The target is a META domain-containing protein from Aquimarina sp. RZ0, and the sequence used here may represent only one of its domains. The binder is a 113-residue nanobody (VHH), numbered sequentially along the chain rather than by an antibody scheme.

Target sequence: MKHLFLLFIAIVLFNNCNSTKAANSKNDEGSTQSEPEGTYLVTTLYGADVSELKVTMTFDNKNKTVSGYSGCNTYSCSYEQLEGGSVTFGIPNASKRMCLENTKVEKTFFKALSNSKKNSAKELGYIFKNTDDEPILDTKKIQ

Starting nanobody: QVQLQESGGGLVQAGGSLRLSCAASGNIDDTYFMGWYRQAPGKEREFVAAILLGSIISYADSVKGRFTISRDNAKNTVYLQMNSLKPEDTAVYYCASDFLEYWGQGTQVTVSS

Folding the sequences together gives this model.
Amino acid sequence: MKHLFLLFIAIVLFNNCNSTKAANSKNDEGSTQSEPEGTYLVTTLYGADVSELKVTMTFDNKNKTVSGYSGCNTYSCSYEQLEGGSVTFGIPNASKRMCLENTKVEKTFFKALSNSKKNSAKELGYIFKNTDDEPILDTKKIQ
Amino acid sequence: QVQLQESGGGLVQAGGSLRLSCAASGNIDDTYFMGWYRQAPGKEREFVAAILLGSIISYADSVKGRFTISRDNAKNTVYLQMNSLKPEDTAVYYCASDFLEYWGQGTQVTVSS
Repeated sequence: MKHLFLLFIAIVLFNNCNSTKAANSKNDEGSTQSEPEGTYLVTTLYGADVSELKVTMTFDNKNKTVSGYSGCNTYSCSYEQLEGGSVTFGIPNASKRMCLENTKVEKTFFKALSNSKKNSAKELGYIFKNTDDEPILDTKKIQ
Repeated sequence: QVQLQESGGGLVQAGGSLRLSCAASGNIDDTYFMGWYRQAPGKEREFVAAILLGSIISYADSVKGRFTISRDNAKNTVYLQMNSLKPEDTAVYYCASDFLEYWGQGTQVTVSS
């Protein structure tokens, strides 16, 4: 009967690091799922800063299209966003320029579109993630 | 079809240095992306550094000036030189390739104060 008092102290100490703050941090930062509208600079692809490549995305919510500069060509594709933030980008149509130096940029950007399955708002733009919640593509609104 | 093997983790005092290696093997056609991510206990995995398109090097703000990523193309190996290590750098470090399709099993880095 005297050993029951020691268990109370141990439980309290280990439970002070509860996950309530972590759960709020995860849900609050990325839970609002608005649709993008307007023009965005692609700032990162797969974690790498690509702002200098001037890749852009212009979202048109009425026509459910995204268009812009792919690093080589102008492009357009369809997109859909469902409730909960799920997205799908269609196969891009691009102009037929051949770019000696930037062909890999366009391929990388189109691969990023195909791998993007979720969006989340952030302070200055949107972040797109795969189904495992890994960031694929970050944007910043440039109007 | 791609296998990634990290090495070089360990225990180090604050201010010290470590060099991580990630050797890629298998059917490796992805010259476009190799990168490092890390995950501390109870936190989401976060970006550390990457080489994209064979030449675009980027770092997370928290590691700029302290960490250097490099690649030996002949060995299909990427390195992360970590200098001026801080306790907040403590994490499991993961290598990733092929647009995040392939991940290594991770290597533990522990920085003691």

The site on the target combines a stretch from L45 to L53, a helical face running from E101 to N115, and the segment from E134 to I136. In the starting complex, nanobody F33, F99 and L100 gather around target Y46, while F47, L52 and S58 cover target G47 and A48. Nanobody Y32, L53 and F99 reach the helix, and framework residues R45 and W103 meet target E134.

Each round tests a nanobody mutation against the parent, the best design up to that point. All structures and binding effects come from models, so experiments might tell a different story.

## Round 1: D30S

D30S, in CDR1, is predicted to improve binding. Neither aspartate nor serine makes a lasting contact with the target, so the interface offers no direct explanation. S30 is carried forward.

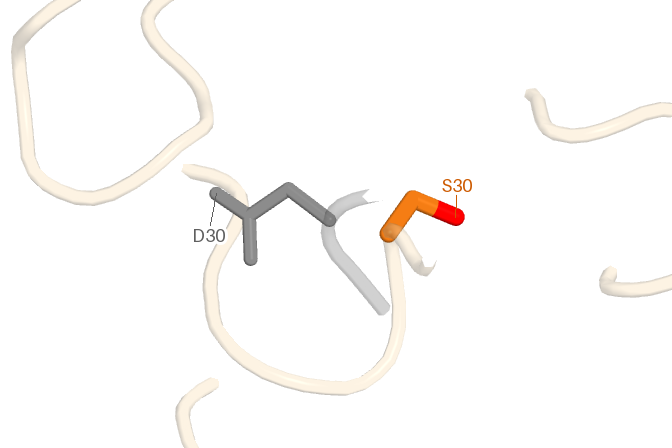
Nanobody D30S, with the old side chain in gray and the new one in orange; target residues, blue in these close-ups, are too distant to appear here. Here and below, any dashes link polar atoms that lie close in one sampled model; the text follows the consensus of the predictions, so the two can differ.

## Round 2: L53F

With L53F in CDR2, computed binding goes up. The leucine rests against target K104 and V105, and the phenylalanine keeps these partners while also reaching target L53 and T108. A broad ring probably covers this nonpolar patch, including the hydrocarbon stem of the lysine, more fully. Elsewhere, nanobody Y37 gains a hydrogen bond to the backbone of target Y46, F47 meets target A48, and I56 meets target L53. The mutation joins the parent.

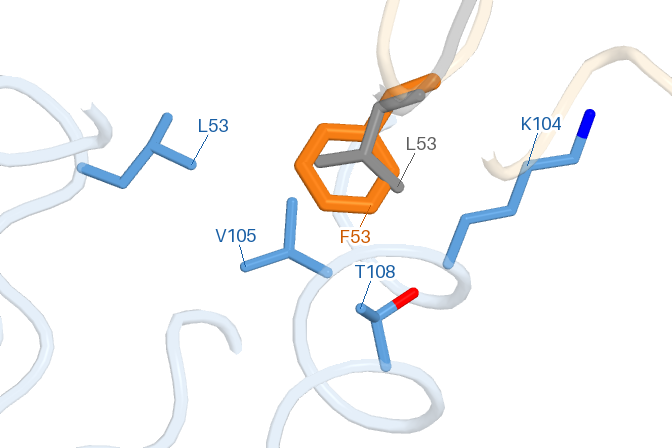
Nanobody L53F beside target L53, K104, V105 and T108.

## Round 3: F33D

The CDR1 mutation F33D is predicted to impair binding severely. F33 lies against target Y46, whereas the aspartate variant cannot be placed on the target with confidence. A short, charged side chain is probably a poor substitute for a ring against tyrosine, and F33 stays.

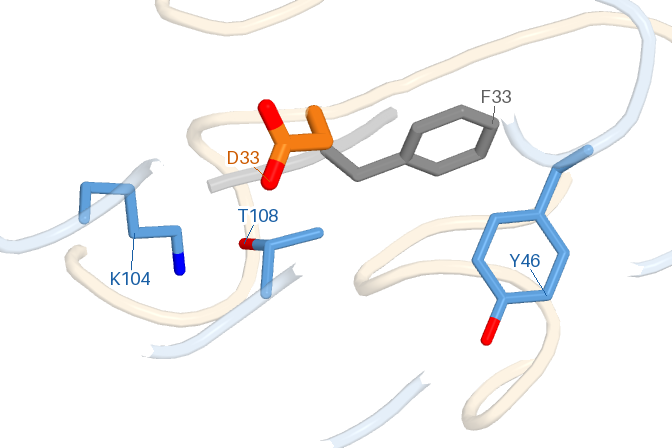
Nanobody F33D with target Y46, K104 and T108.

## Round 4: S58W

S58W, in CDR2, is predicted to strengthen binding greatly. The serine touches target A48 and hydrogen-bonds to the backbone of D49. Tryptophan gives up that bond but spreads across target L45, A48, V50 and T108, a largely hydrophobic surface well suited to an indole ring.

The nanobody also shifts on the target. Its T31 loses a hydrogen bond to target K104, and Y32 stops leaning on K104 and K107. In exchange, nanobody L52 reaches target T108, F53 reaches K107, and S55 hydrogen-bonds to K104. The gain may therefore reflect both the buried ring and the new seating of CDR2. This design becomes the parent.

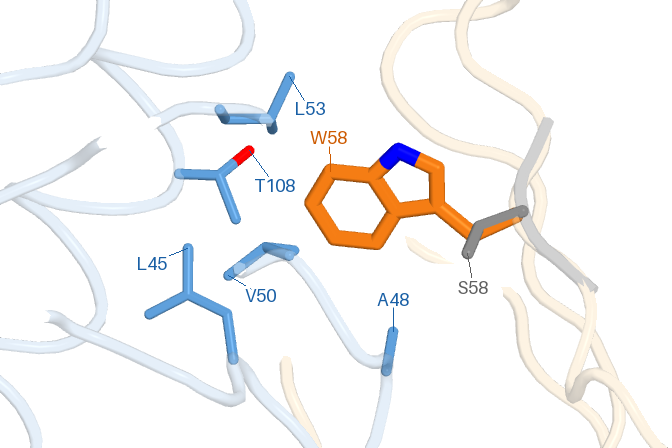
Nanobody S58W among target L45, A48, V50, L53 and T108, with the old binder laid onto the new pose.

## Round 5: E101K

Reversing a CDR3 charge with E101K leaves computed binding essentially unchanged. Neither side chain engages the target persistently, which may be why the charge matters so little. The parent keeps its glutamate.

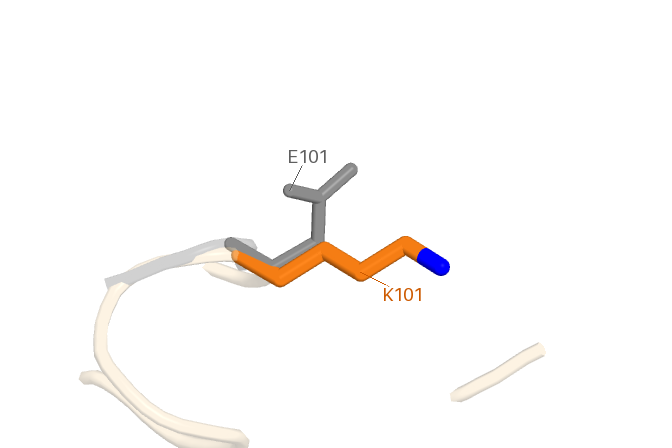
Nanobody E101K, with no target residue near enough to be drawn.

## Round 6: I57H

For I57H in CDR2, computed binding goes down sharply. The contacts do not explain this, since neither residue has a stable partner on the target. Isoleucine may help hold its neighbors I56 and W58 in place, and it is retained.

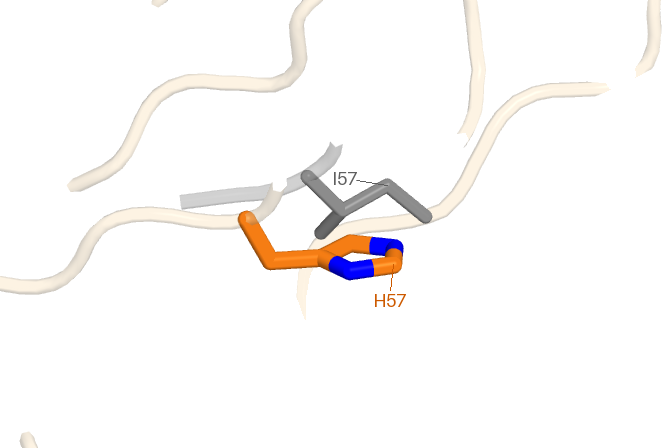
Nanobody I57H, with no target residue within drawing distance.

## Round 7: I56K

I56K, also in CDR2, is predicted to diminish binding drastically. The isoleucine lies along target K104, and with lysine in its place no reliable complex emerges. Setting one positive charge beside another, while removing a compact hydrophobic contact, is a plausible cause. The mutation is dropped.

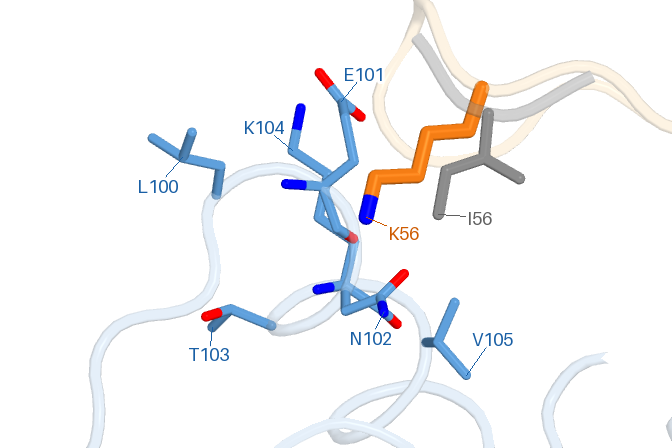
Nanobody I56K laid onto the parent's pose, near target residues L100 to V105.

## Round 8: F33V

F33V is predicted to weaken binding greatly. Once the CDR1 ring that meets target Y46 is gone, the nanobody's placement is again uncertain. Valine is nonpolar, so its result alongside that of aspartate suggests that the position needs the reach or flat face of phenylalanine. F33 remains.

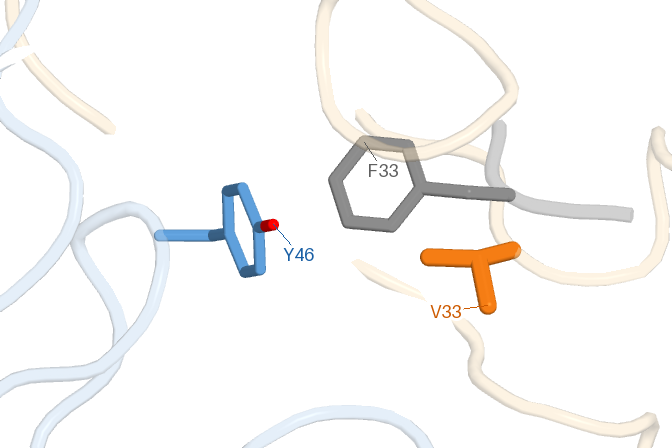
Nanobody F33V next to target Y46.

## Round 9: F99P

Computed binding goes down steeply with F99P in CDR3. Proline still touches target Y46 and K111, as phenylalanine does, and salt bridges even form from nanobody R45 to target E134 and from nanobody D98 to target K111. The contacts alone thus do not account for the loss. Proline may bury less surface or constrain the loop unfavorably, and the parent keeps F99.

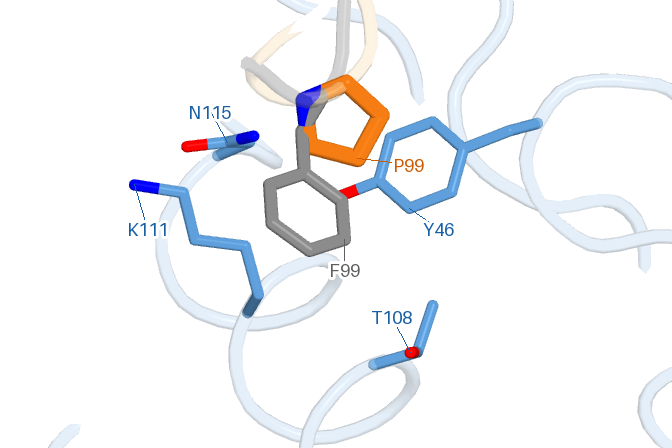
Nanobody F99P with target Y46, T108, K111 and N115.

## Round 10: F53E

F53E is predicted to impair binding. In the parent, this CDR2 ring rests on target K104 and K107, but glutamate only grazes K104. Nanobody Y32 picks up K107 and I56 meets target E101, while W58 loses target L45. Although an acid might seem a natural partner for lysines, these appear to serve better as a surface for a ring. The mutation is not kept.

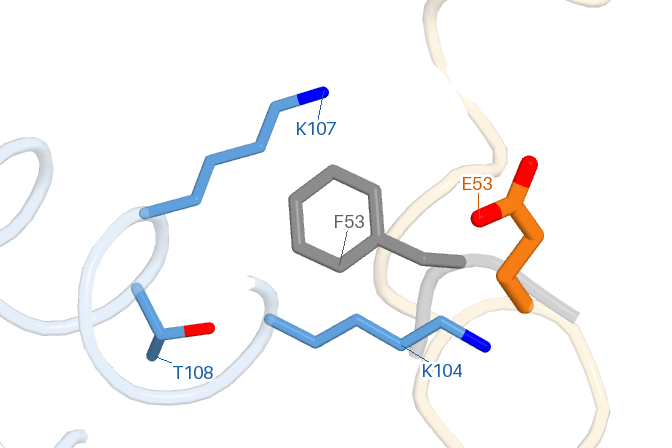
Nanobody F53E facing target K104, K107 and T108.

## Round 11: F53W

F53W is predicted to leave binding about the same. Tryptophan preserves the contacts with target K104 and K107 and adds a hydrogen bond to T108, with no evident net benefit. Either aromatic side chain seems adequate, and F53 stays in the parent.

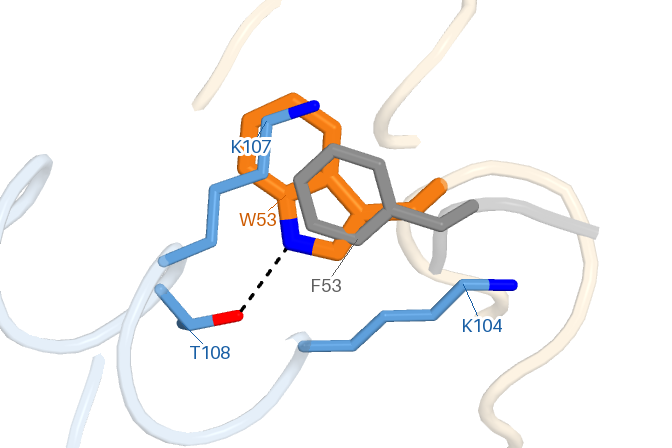
Nanobody F53W alongside target K104, K107 and T108.

## Round 12: W58N

W58N is predicted to diminish binding severely. Tryptophan spans target L45, A48, V50 and T108, whereas the asparagine variant has no dependable binding pose. Like the original serine, asparagine is probably too small and polar to cover this patch. W58 is retained.

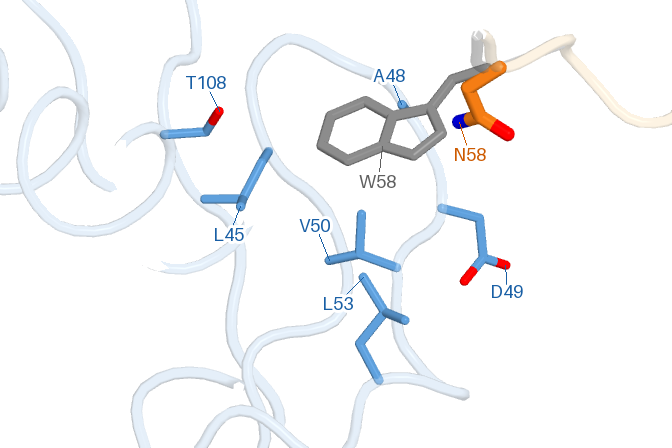
Nanobody W58N laid onto the parent's pose, among target L45, A48, D49, V50, L53 and T108.

## Round 13: L100I

With L100I in CDR3, computed binding holds roughly steady. Isoleucine meets target Y46 and E134, as leucine does, and extends to I136. The position apparently tolerates different branching in a hydrophobic side chain of the same size. The parent keeps leucine.

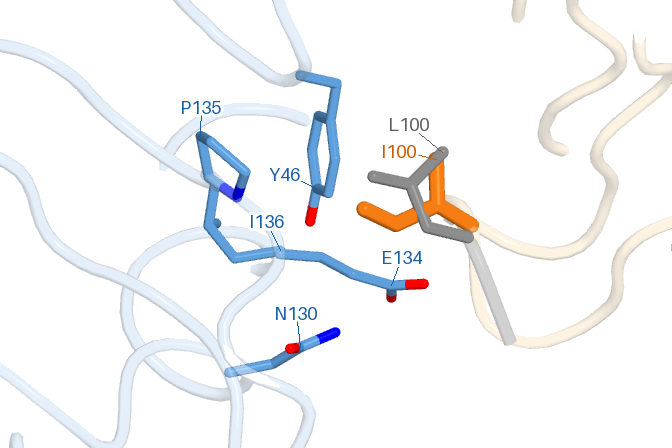
Nanobody L100I with target Y46, N130, E134, P135 and I136.

## Round 14: L100D

L100D is predicted to weaken binding drastically. Leucine sits against target Y46 and E134, but the aspartate variant yields no trustworthy complex. It likely removes nonpolar cover from the tyrosine while bringing a negative charge close to the glutamate. L100 stays.

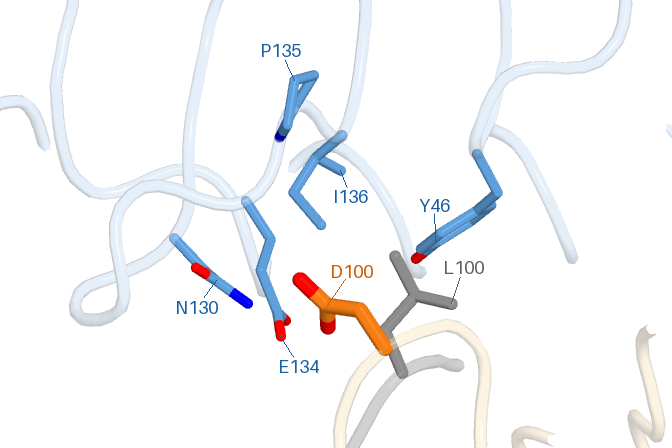
Nanobody L100D laid onto the parent's pose, near target Y46, N130, E134, P135 and I136.

## Round 15: I56W

I56W makes computed binding go down substantially. Tryptophan keeps the isoleucine's contact with target K104 and adds target L53 and V105, yet nanobody L52 and W58 both lose T108. The bulky ring seems to win its contacts by displacing the rest of CDR2. Taken with the lysine result, this points to a compact hydrophobic residue, and I56 is kept.

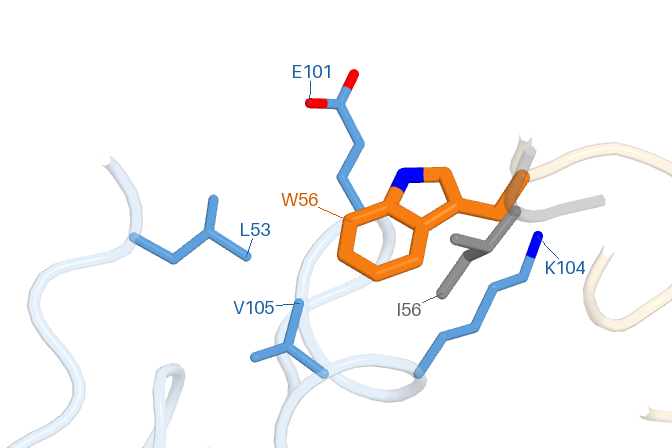
Nanobody I56W beside target L53, E101, K104 and V105.

## Round 16: F53M

F53M is predicted to impair binding heavily. Methionine still reaches target K104 and K107, but nanobody W58 loses target L45, as it does with F53E. A rigid ring at position 53 may help seat the whole loop, although the contacts do not show why methionine costs more than glutamate. The mutation is discarded.

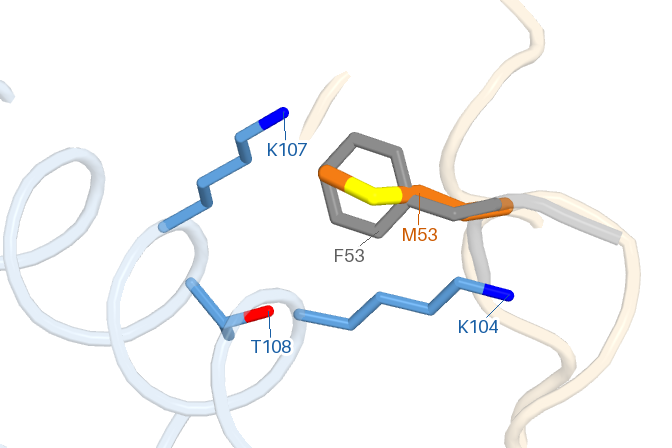
Nanobody F53M with target K104, K107 and T108.

## What the target favors

The best design overall is D30S/L53F/S58W, reached in round 4. It has a confidently modelled interface and is predicted to bind far better than the starting nanobody.

Final nanobody: QVQLQESGGGLVQAGGSLRLSCAASGNIDSTYFMGWYRQAPGKEREFVAAILFGSIIWYADSVKGRFTISRDNAKNTVYLQMNSLKPEDTAVYYCASDFLEYWGQGTQVTVSS

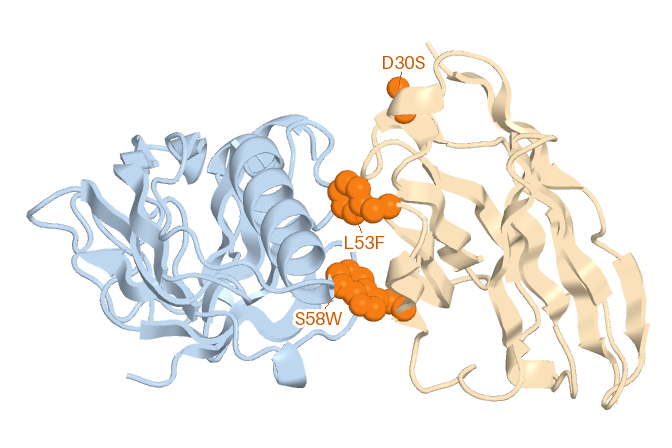
The final complex, with the target in pale blue, the nanobody in pale orange and the side chains that differ from the start as orange spheres.

The predictions favor a nanobody that covers the site with aromatic and hydrophobic side chains. In CDR2, they call for tryptophan at 58 over target L45, A48, V50 and T108, phenylalanine or tryptophan at 53 against target K104 and K107, and a compact isoleucine at 56. Around target Y46, they favor phenylalanine at nanobody positions 33 and 99, and leucine or isoleucine at 100. Hydrogen bonds from nanobody Y37, S55 and W103 accompany this core, though their contributions are untested. Away from direct contact, serine is preferred to aspartate at 30 and isoleucine to histidine at 57, while 101 accepts either charge.

The predictions argue against aspartate at 33 or 100, lysine or tryptophan at 56, and proline at 99. They also discourage replacing the rings at 33, 53 and 58 with smaller or more flexible side chains, even nonpolar ones such as valine at 33 or methionine at 53.